User: The target is an acyl-CoA thioesterase from Pseudomonadota.

Target sequence: MSAVEQDGLDSFPRDRQPTVRILAMPAHTNPSGKIFGGWIMAQMDVAGGIVALEYAGGPVVTVAVTSMKFHRPVNVGDLVSCFARIQKVGSTSITVKVEVFAQRAHDGTLQSAKVTEAVIVYVAVNSDGAPRKLPEREPDFGQYW

Starting minibinder: MKILKEQLSDNDSLLAIFDDNGQLVMFVDLFIERHPDGTETKHIKLIPGNYSQEEAEEFYRENRDEILEALGL

A model of the two together, with the target as the first chain:
Amino acid sequence: MSAVEQDGLDSFPRDRQPTVRILAMPAHTNPSGKIFGGWIMAQMDVAGGIVALEYAGGPVVTVAVTSMKFHRPVNVGDLVSCFARIQKVGSTSITVKVEVFAQRAHDGTLQSAKVTEAVIVYVAVNSDGAPRKLPEREPDFGQYW
Amino acid sequence: MKILKEQLSDNDSLLAIFDDNGQLVMFVDLFIERHPDGTETKHIKLIPGNYSQEEAEEFYRENRDEILEALGL
């Protein structure tokens, strides 16, 4: 079940918790007062890395960003929520879809919108940094994380 | 070094930079501030990935020409 609140489709996942939720602060702005896209990507990388680390049972490293789509700017004061889910798993790699929503207050309610999405690839590594084979197990693709 | 570029607007660019081992070094933001008198100020911000801030800054210094070229500078 989803709700459409305004001119855009509001696909904010209300039945699960985001992997990262963080308030956008002035320290992360460009001179125009908008939040740097790189900061948003860093939050997405953290979110994807958490999901990948949990699946791998150990450390992972980021080896690719296979798409980046910026839909809307993020402003100071926006509540940024990153939802990450595994799309596929290889012998050492974990491909994670990350979707980012911004929420801002308007007349006593939070309005939400998807602002960014990316697909990020992680590789499981052992203590010396070499790729590590993932455990044989049924993938949990986390349909709506 | 591998560089992925995304143009966010006409004055706002983003790079993702990976080292020769395939690890994410940093994101690099370019914002071009245009002033009323017609001059511009270029703002570059490094946002570390797997590297520390100091390591990312050193990587930037060592590869400055290639990174600036990717930014269109």

Advisor: Every structure and every change in binding described here is predicted, not measured.

User: Does binding survive the binder mutation Asn11 to Asp intact?

Advisor: Yes, it is predicted to stay about the same. Neither side chain makes lasting contact with the target from this loop, so the added negative charge probably has little to act on. The starting sequence remains the working design.

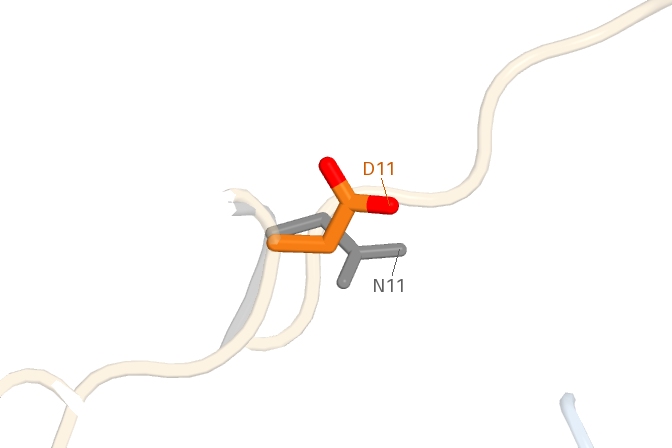
Asn11 to Asp, with the old side chain gray and the new one orange; target residues, otherwise blue, are too distant to appear. Here and below, any dashes link polar atoms that lie close in one sampled model; only those that persist from model to model count as bonds in the text.

User: How would binding shift if the binder took on Leu4 to Trp, Asp29 to Leu and Phe31 to Leu?

Advisor: It is predicted to weaken sharply, so all three are dropped. In the working design, Leu4 lies against the target's Val65 and Met68, Asp29 hydrogen-bonds to the backbone of its Gly38, and Phe31 covers its loop from Asn30 to Ser32. The variant cannot be placed reliably, and no single mutation can be blamed.

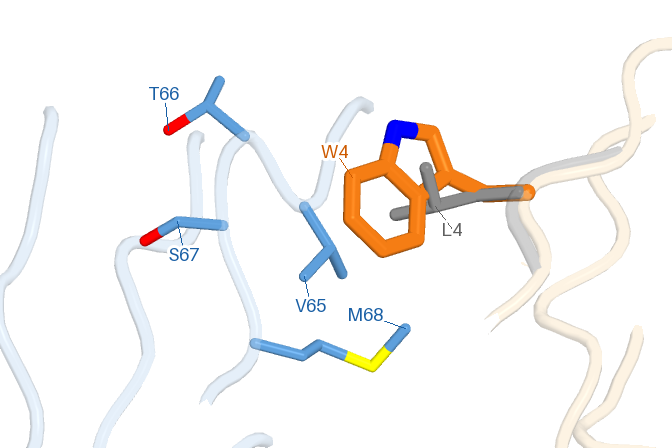
Leu4 to Trp, overlaid on the earlier pose beside target Val65 and Met68.

User: Can I order Ile47 to Thr without worrying about losing binding?

Advisor: Yes, predicted binding improves greatly, and Thr47 joins the working design. On the binder's fourth strand, Ile47 touches target Gly38 and Trp39. The smaller, more polar threonine keeps only Gly38, while binder Asp29 gains contact with target Gly37. These small shifts do not readily explain so large a gain.

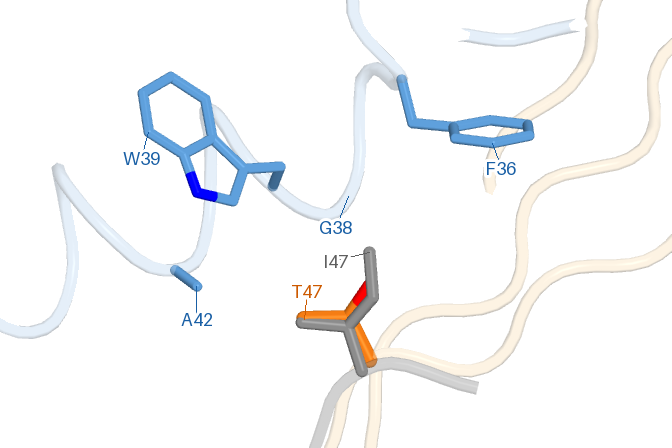
Ile47 to Thr near target Phe36, Gly38, Trp39 and Ala42.

User: Does combining Glu6 to Gln, Phe31 to Tyr and Lys45 to Arg favor binding or disfavor it?

Advisor: It favors binding in the predictions, and all three are kept. Arg45 rests on target Phe36 as lysine does, but adds a hydrogen bond to the backbone of target Ala27. Gln6 still meets target Met68, and Tyr31 keeps target Asn30 and Pro31 while leaving Ser32. The new bond may help, but other contacts shift too, and this round cannot separate the mutations.

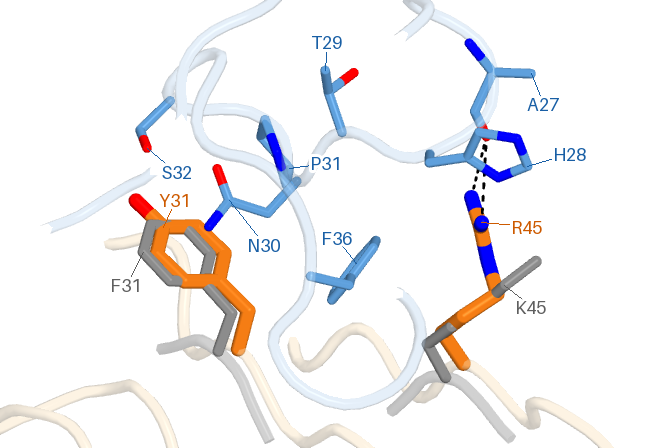
Phe31 to Tyr and Lys45 to Arg beside target Ala27 through Ser32 and Phe36.

User: Does binding survive Leu4 to Glu intact?

Advisor: Yes, it is expected to hold, and the working design keeps leucine. Glutamate only grazes target Val65 and Met68, which leucine lies against, so this first-strand contact seems to contribute little.

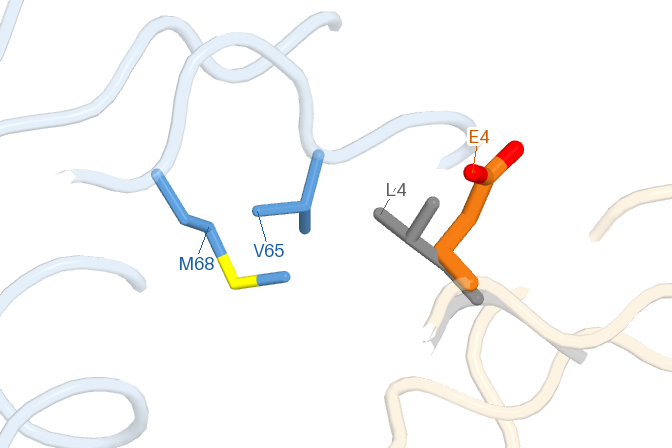
Leu4 to Glu beside target Val65 and Met68.

User: How would binding shift with Tyr31 to His, Arg45 to Glu and Thr47 to Gln?

Advisor: It is predicted to weaken, so none is adopted. His31 retains target Asn30 and Pro31, and Gln47 adds target Trp39 and Ala42, but Glu45 loses the bond to target Ala27. A carboxylate cannot donate a hydrogen bond as arginine does, which may account for part of the loss.

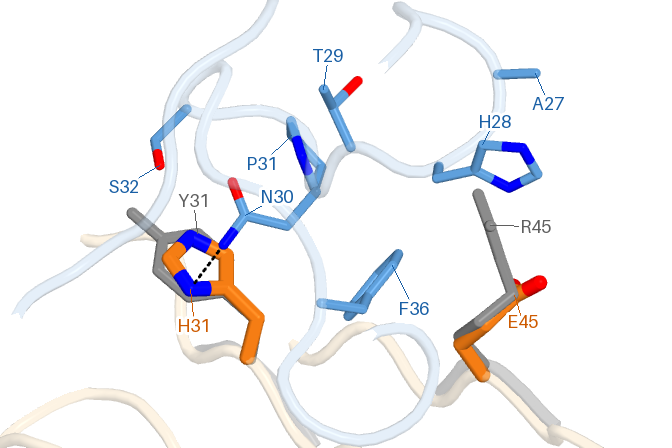
Tyr31 to His and Arg45 to Glu near target Ala27, Asn30, Pro31 and Phe36.

User: Can I order Asp12 to Ser without risking binding?

Advisor: No, predicted binding drops steeply, and Asp12 stays. This second-strand residue only brushes target Asn30, yet the serine variant has no dependable placement on the target. The contacts do not explain why.

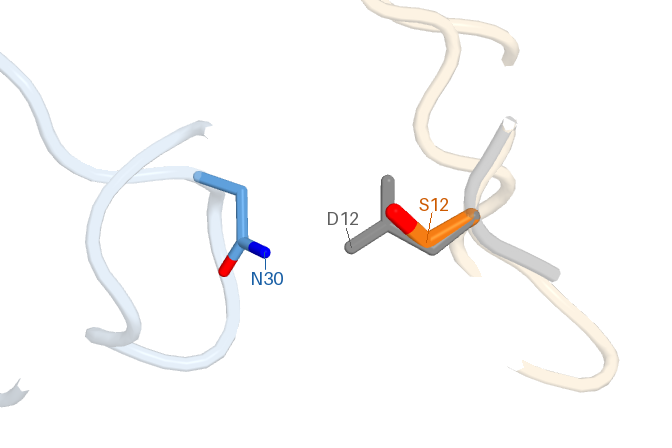
Asp12 to Ser, overlaid on the earlier pose beside target Asn30.

User: Does Gln6 to Trp favor binding or disfavor it?

Advisor: The prediction favors it, and Trp6 enters the working design. Glutamine touches only target Met68, whereas tryptophan also reaches Val65. Its broad ring plausibly covers more of this hydrophobic patch on the target's strands, although binder Leu14 loses contact with target Phe70.

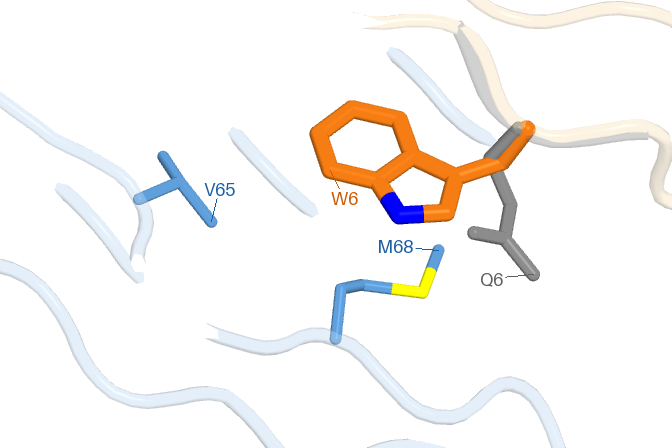
Gln6 to Trp beside target Val65 and Met68.

User: Does binding come through Leu8 to His intact?

Advisor: No, modelled binding weakens greatly, so leucine stays. Both side chains reach target Phe70 from the binder's first strand. The difference is probably chemical, with polar histidine a poorer partner for that hydrophobic spot.

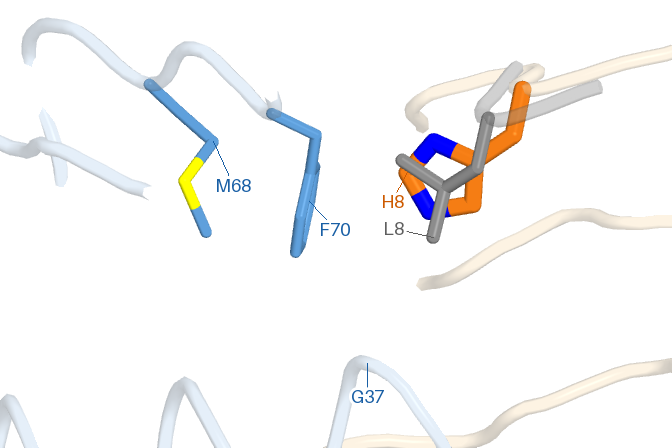
Leu8 to His near target Gly37, Met68 and Phe70.

User: How would binding shift if the binder took on Arg45 to Ala?

Advisor: It is expected to weaken, and arginine is retained. Alanine still touches target Phe36 but cannot bond to the backbone of Ala27. As a lone mutation, this is more direct support for the value of arginine's reach and hydrogen bond.

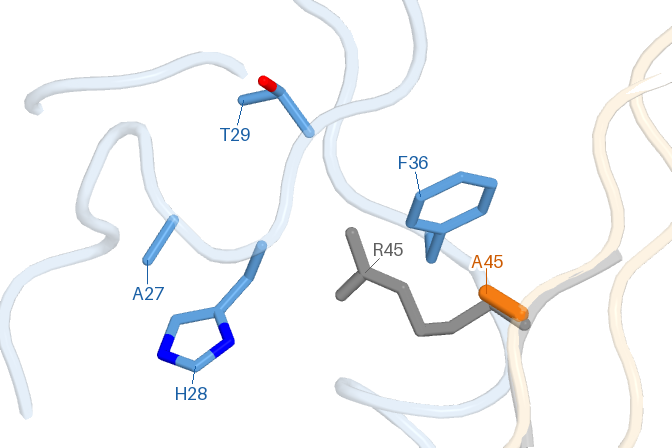
Arg45 to Ala near target Ala27, His28, Thr29 and Phe36.

User: Can I order Leu8 to Met, Phe27 to Tyr and Glu33 to Thr without losing binding?

Advisor: No, binding is predicted to drop, and the set is discarded. Met8 keeps target Phe70, and position 33 hardly reaches target Pro31 either way. Tyr27 holds Gly38 and Met41 on the target's helix but loses Ala42. Its hydroxyl may fit poorly there, though this round does not isolate it.

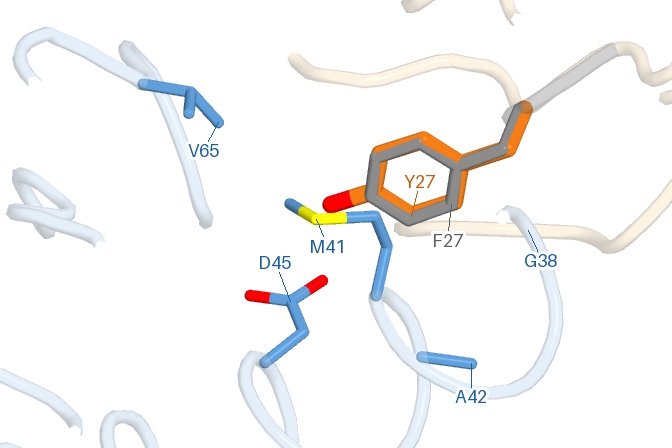
Phe27 to Tyr near target Gly38, Met41, Ala42 and Asp45.

User: Does Leu14 to Val favor binding or disfavor it?

Advisor: Neither, the predictions suggest, so Leu14 remains. This second-strand position trades target Gly37 for Met41. Binder Trp6 also picks up that methionine, while binder Leu4 loses target Val65, and the changes may simply balance.

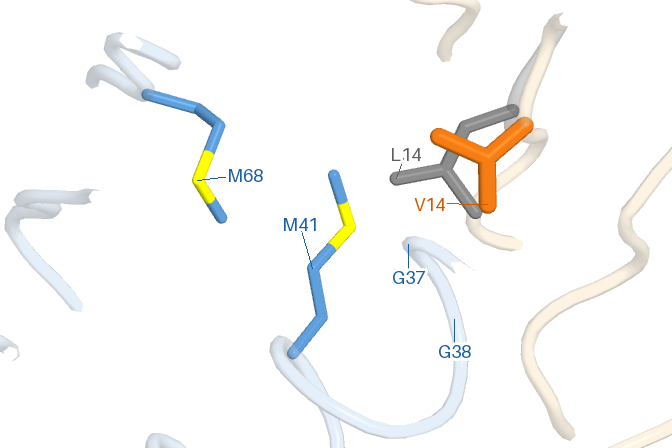
Leu14 to Val near target Gly37, Gly38, Met41 and Met68.

User: Does binding survive Asp29 to Leu, Tyr31 to Phe and Asn50 to Met together?

Advisor: No, predicted binding falls sharply, with no trustworthy bound arrangement, and the working design stands. Asp29 hydrogen-bonds to the target backbone at Gly37 and Gly38, and the binder's loop residue Asn50 does so at Thr62. Hydrophobic replacements would presumably forfeit those bonds, while position 31 loses its hydroxyl beside the target loop. Each mutation's share is unknown.

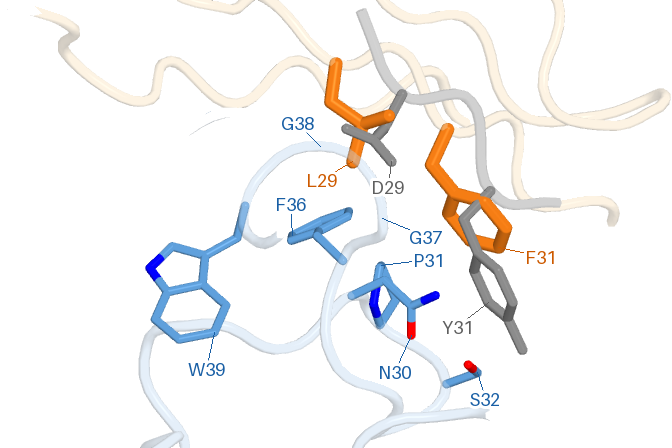
Tyr31 to Phe and Asp29 to Leu near target Asn30 through Ser32 and Phe36 through Trp39.

User: How would binding shift with Tyr31 to Val alone?

Advisor: It is predicted to weaken greatly, so tyrosine stays. The ring extends from the binder's third strand across target Asn30, Pro31 and Ser32. Valine may be too short to cover that loop, though the variant's placement is too uncertain to tell.

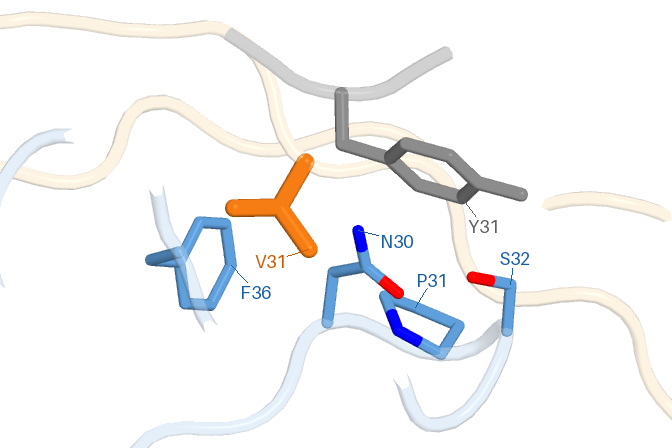
Tyr31 to Val, overlaid on the earlier pose near target Asn30, Pro31, Ser32 and Phe36.

User: Can I order Asp29 to Tyr without worrying about binding?

Advisor: No, a large loss is predicted, and aspartate is kept. Tyrosine gains a hydrogen bond to target Asn30 but gives up those to Gly37 and Gly38, and neighboring contacts rearrange. Backbone NH groups at the start of a helix often welcome a small carboxylate, which may be why aspartate suits these glycines.

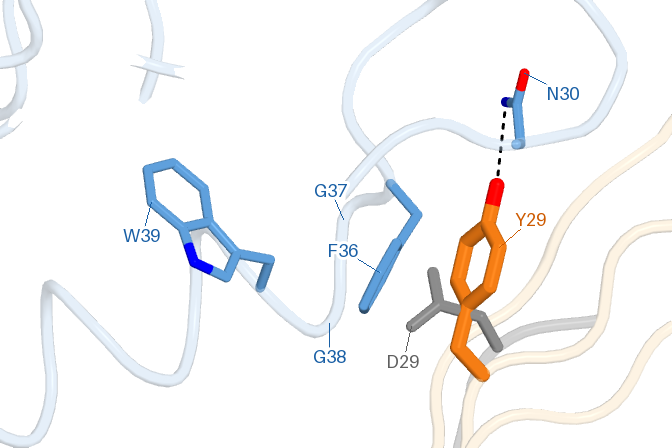
Asp29 to Tyr near target Asn30, Phe36, Gly37 and Gly38.

User: Does Phe18 to His favor binding or disfavor it?

Advisor: It strongly disfavors predicted binding and is rejected. Both rings reach target Val63 and Ala64 from the binder's second strand, though binder Leu4 slips off target Val65. This nonpolar stretch probably prefers the more hydrophobic phenylalanine.

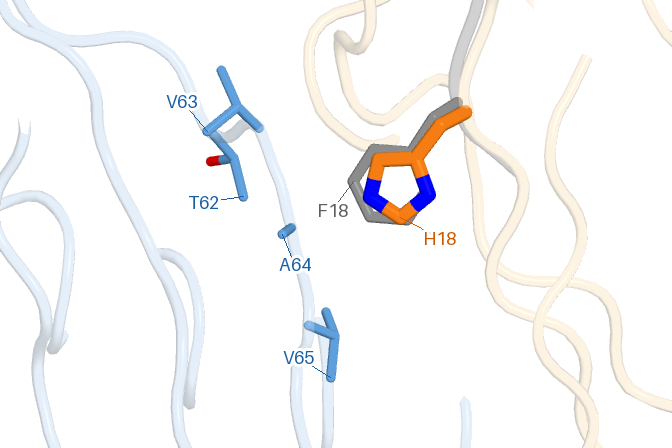
Phe18 to His beside target Thr62 through Val65.

User: Does binding survive Asp29 to Gly intact?

Advisor: No, it weakens in the predictions, and Asp29 stays. Glycine loses the bonds to target Gly37 and Gly38 and scarcely meets Phe36, which binder Tyr31 now touches. The loss is milder than with tyrosine, perhaps because glycine adds no bulk.

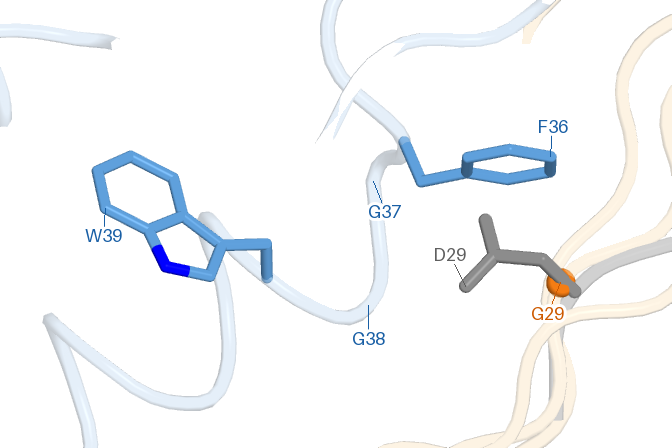
Asp29 to Gly beside target Phe36 through Trp39.

User: How would binding shift if the binder took on Phe27 to His?

Advisor: It is expected to weaken sharply, so phenylalanine remains. From the third strand, histidine still meets target Gly38 and Met41 but misses Ala42, as tyrosine does. This face of the helix seems to want a wholly nonpolar ring.

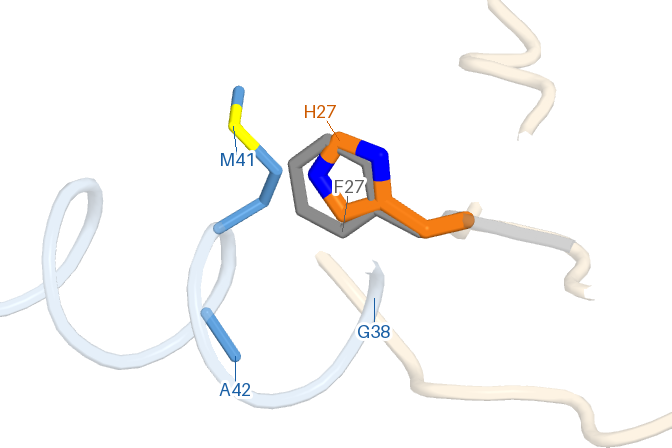
Phe27 to His beside target Gly38, Met41 and Ala42.

User: Can I order Thr47 to Phe without losing binding?

Advisor: Yes, binding is predicted to hold steady, though the working design keeps threonine. Phenylalanine adds target Phe36 and Trp39 to the Gly38 contact, while binder Phe27 loses that glycine. Since a large hydrophobic ring is tolerated, neither size nor polarity alone explains threonine's advantage over isoleucine.

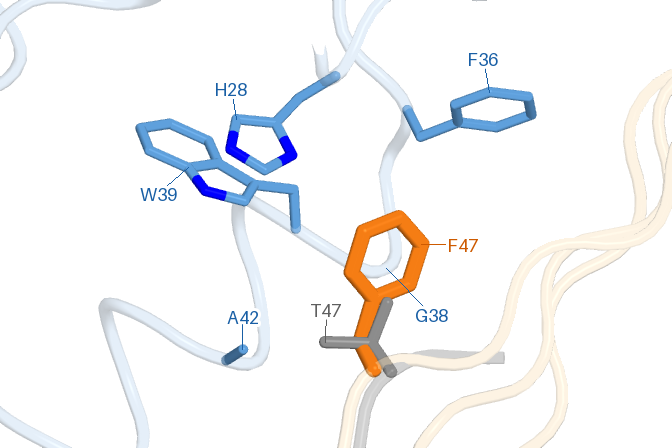
Thr47 to Phe near target Phe36, Gly38, Trp39 and Ala42.

User: Which design comes out best overall?

Advisor: The working design carrying Glu6 to Trp (by way of Gln), Phe31 to Tyr, Lys45 to Arg and Ile47 to Thr. It is predicted to bind far better than the start, with a confidently modelled interface.

Final sequence: MKILKWQLSDNDSLLAIFDDNGQLVMFVDLYIERHPDGTETKHIRLTPGNYSQEEAEEFYRENRDEILEALGL

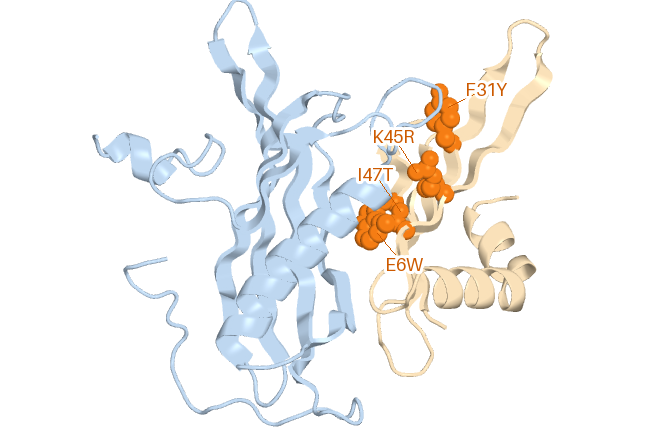
The final complex, with the target pale blue, the binder pale orange and side chains that differ from the start as orange spheres.

User: What does this target want from a binder?

Advisor: The predictions favor hydrophobic cover for the target's strands and helix: binder Trp6 on Val65 and Met68, Leu8 on Phe70, Phe18 on Val63 and Ala64, and Phe27 on Gly38, Met41 and Ala42. They also favor side chains that bond to the target's backbone, namely Asp29 at Gly37 and Gly38 and Arg45 at Ala27, along with an aromatic ring at binder position 31 over the target's Pro31 loop.

Elsewhere on the binder, position 47 does better with Thr or Phe than with Ile, and positions 4, 11 and 14 tolerate the single mutations tried. The predictions argue against histidine at 8, 18 or 27, against shrinking Tyr31 or Arg45, and against replacing Asp29. They also favor keeping Asp12, even though it has almost no contact with the target.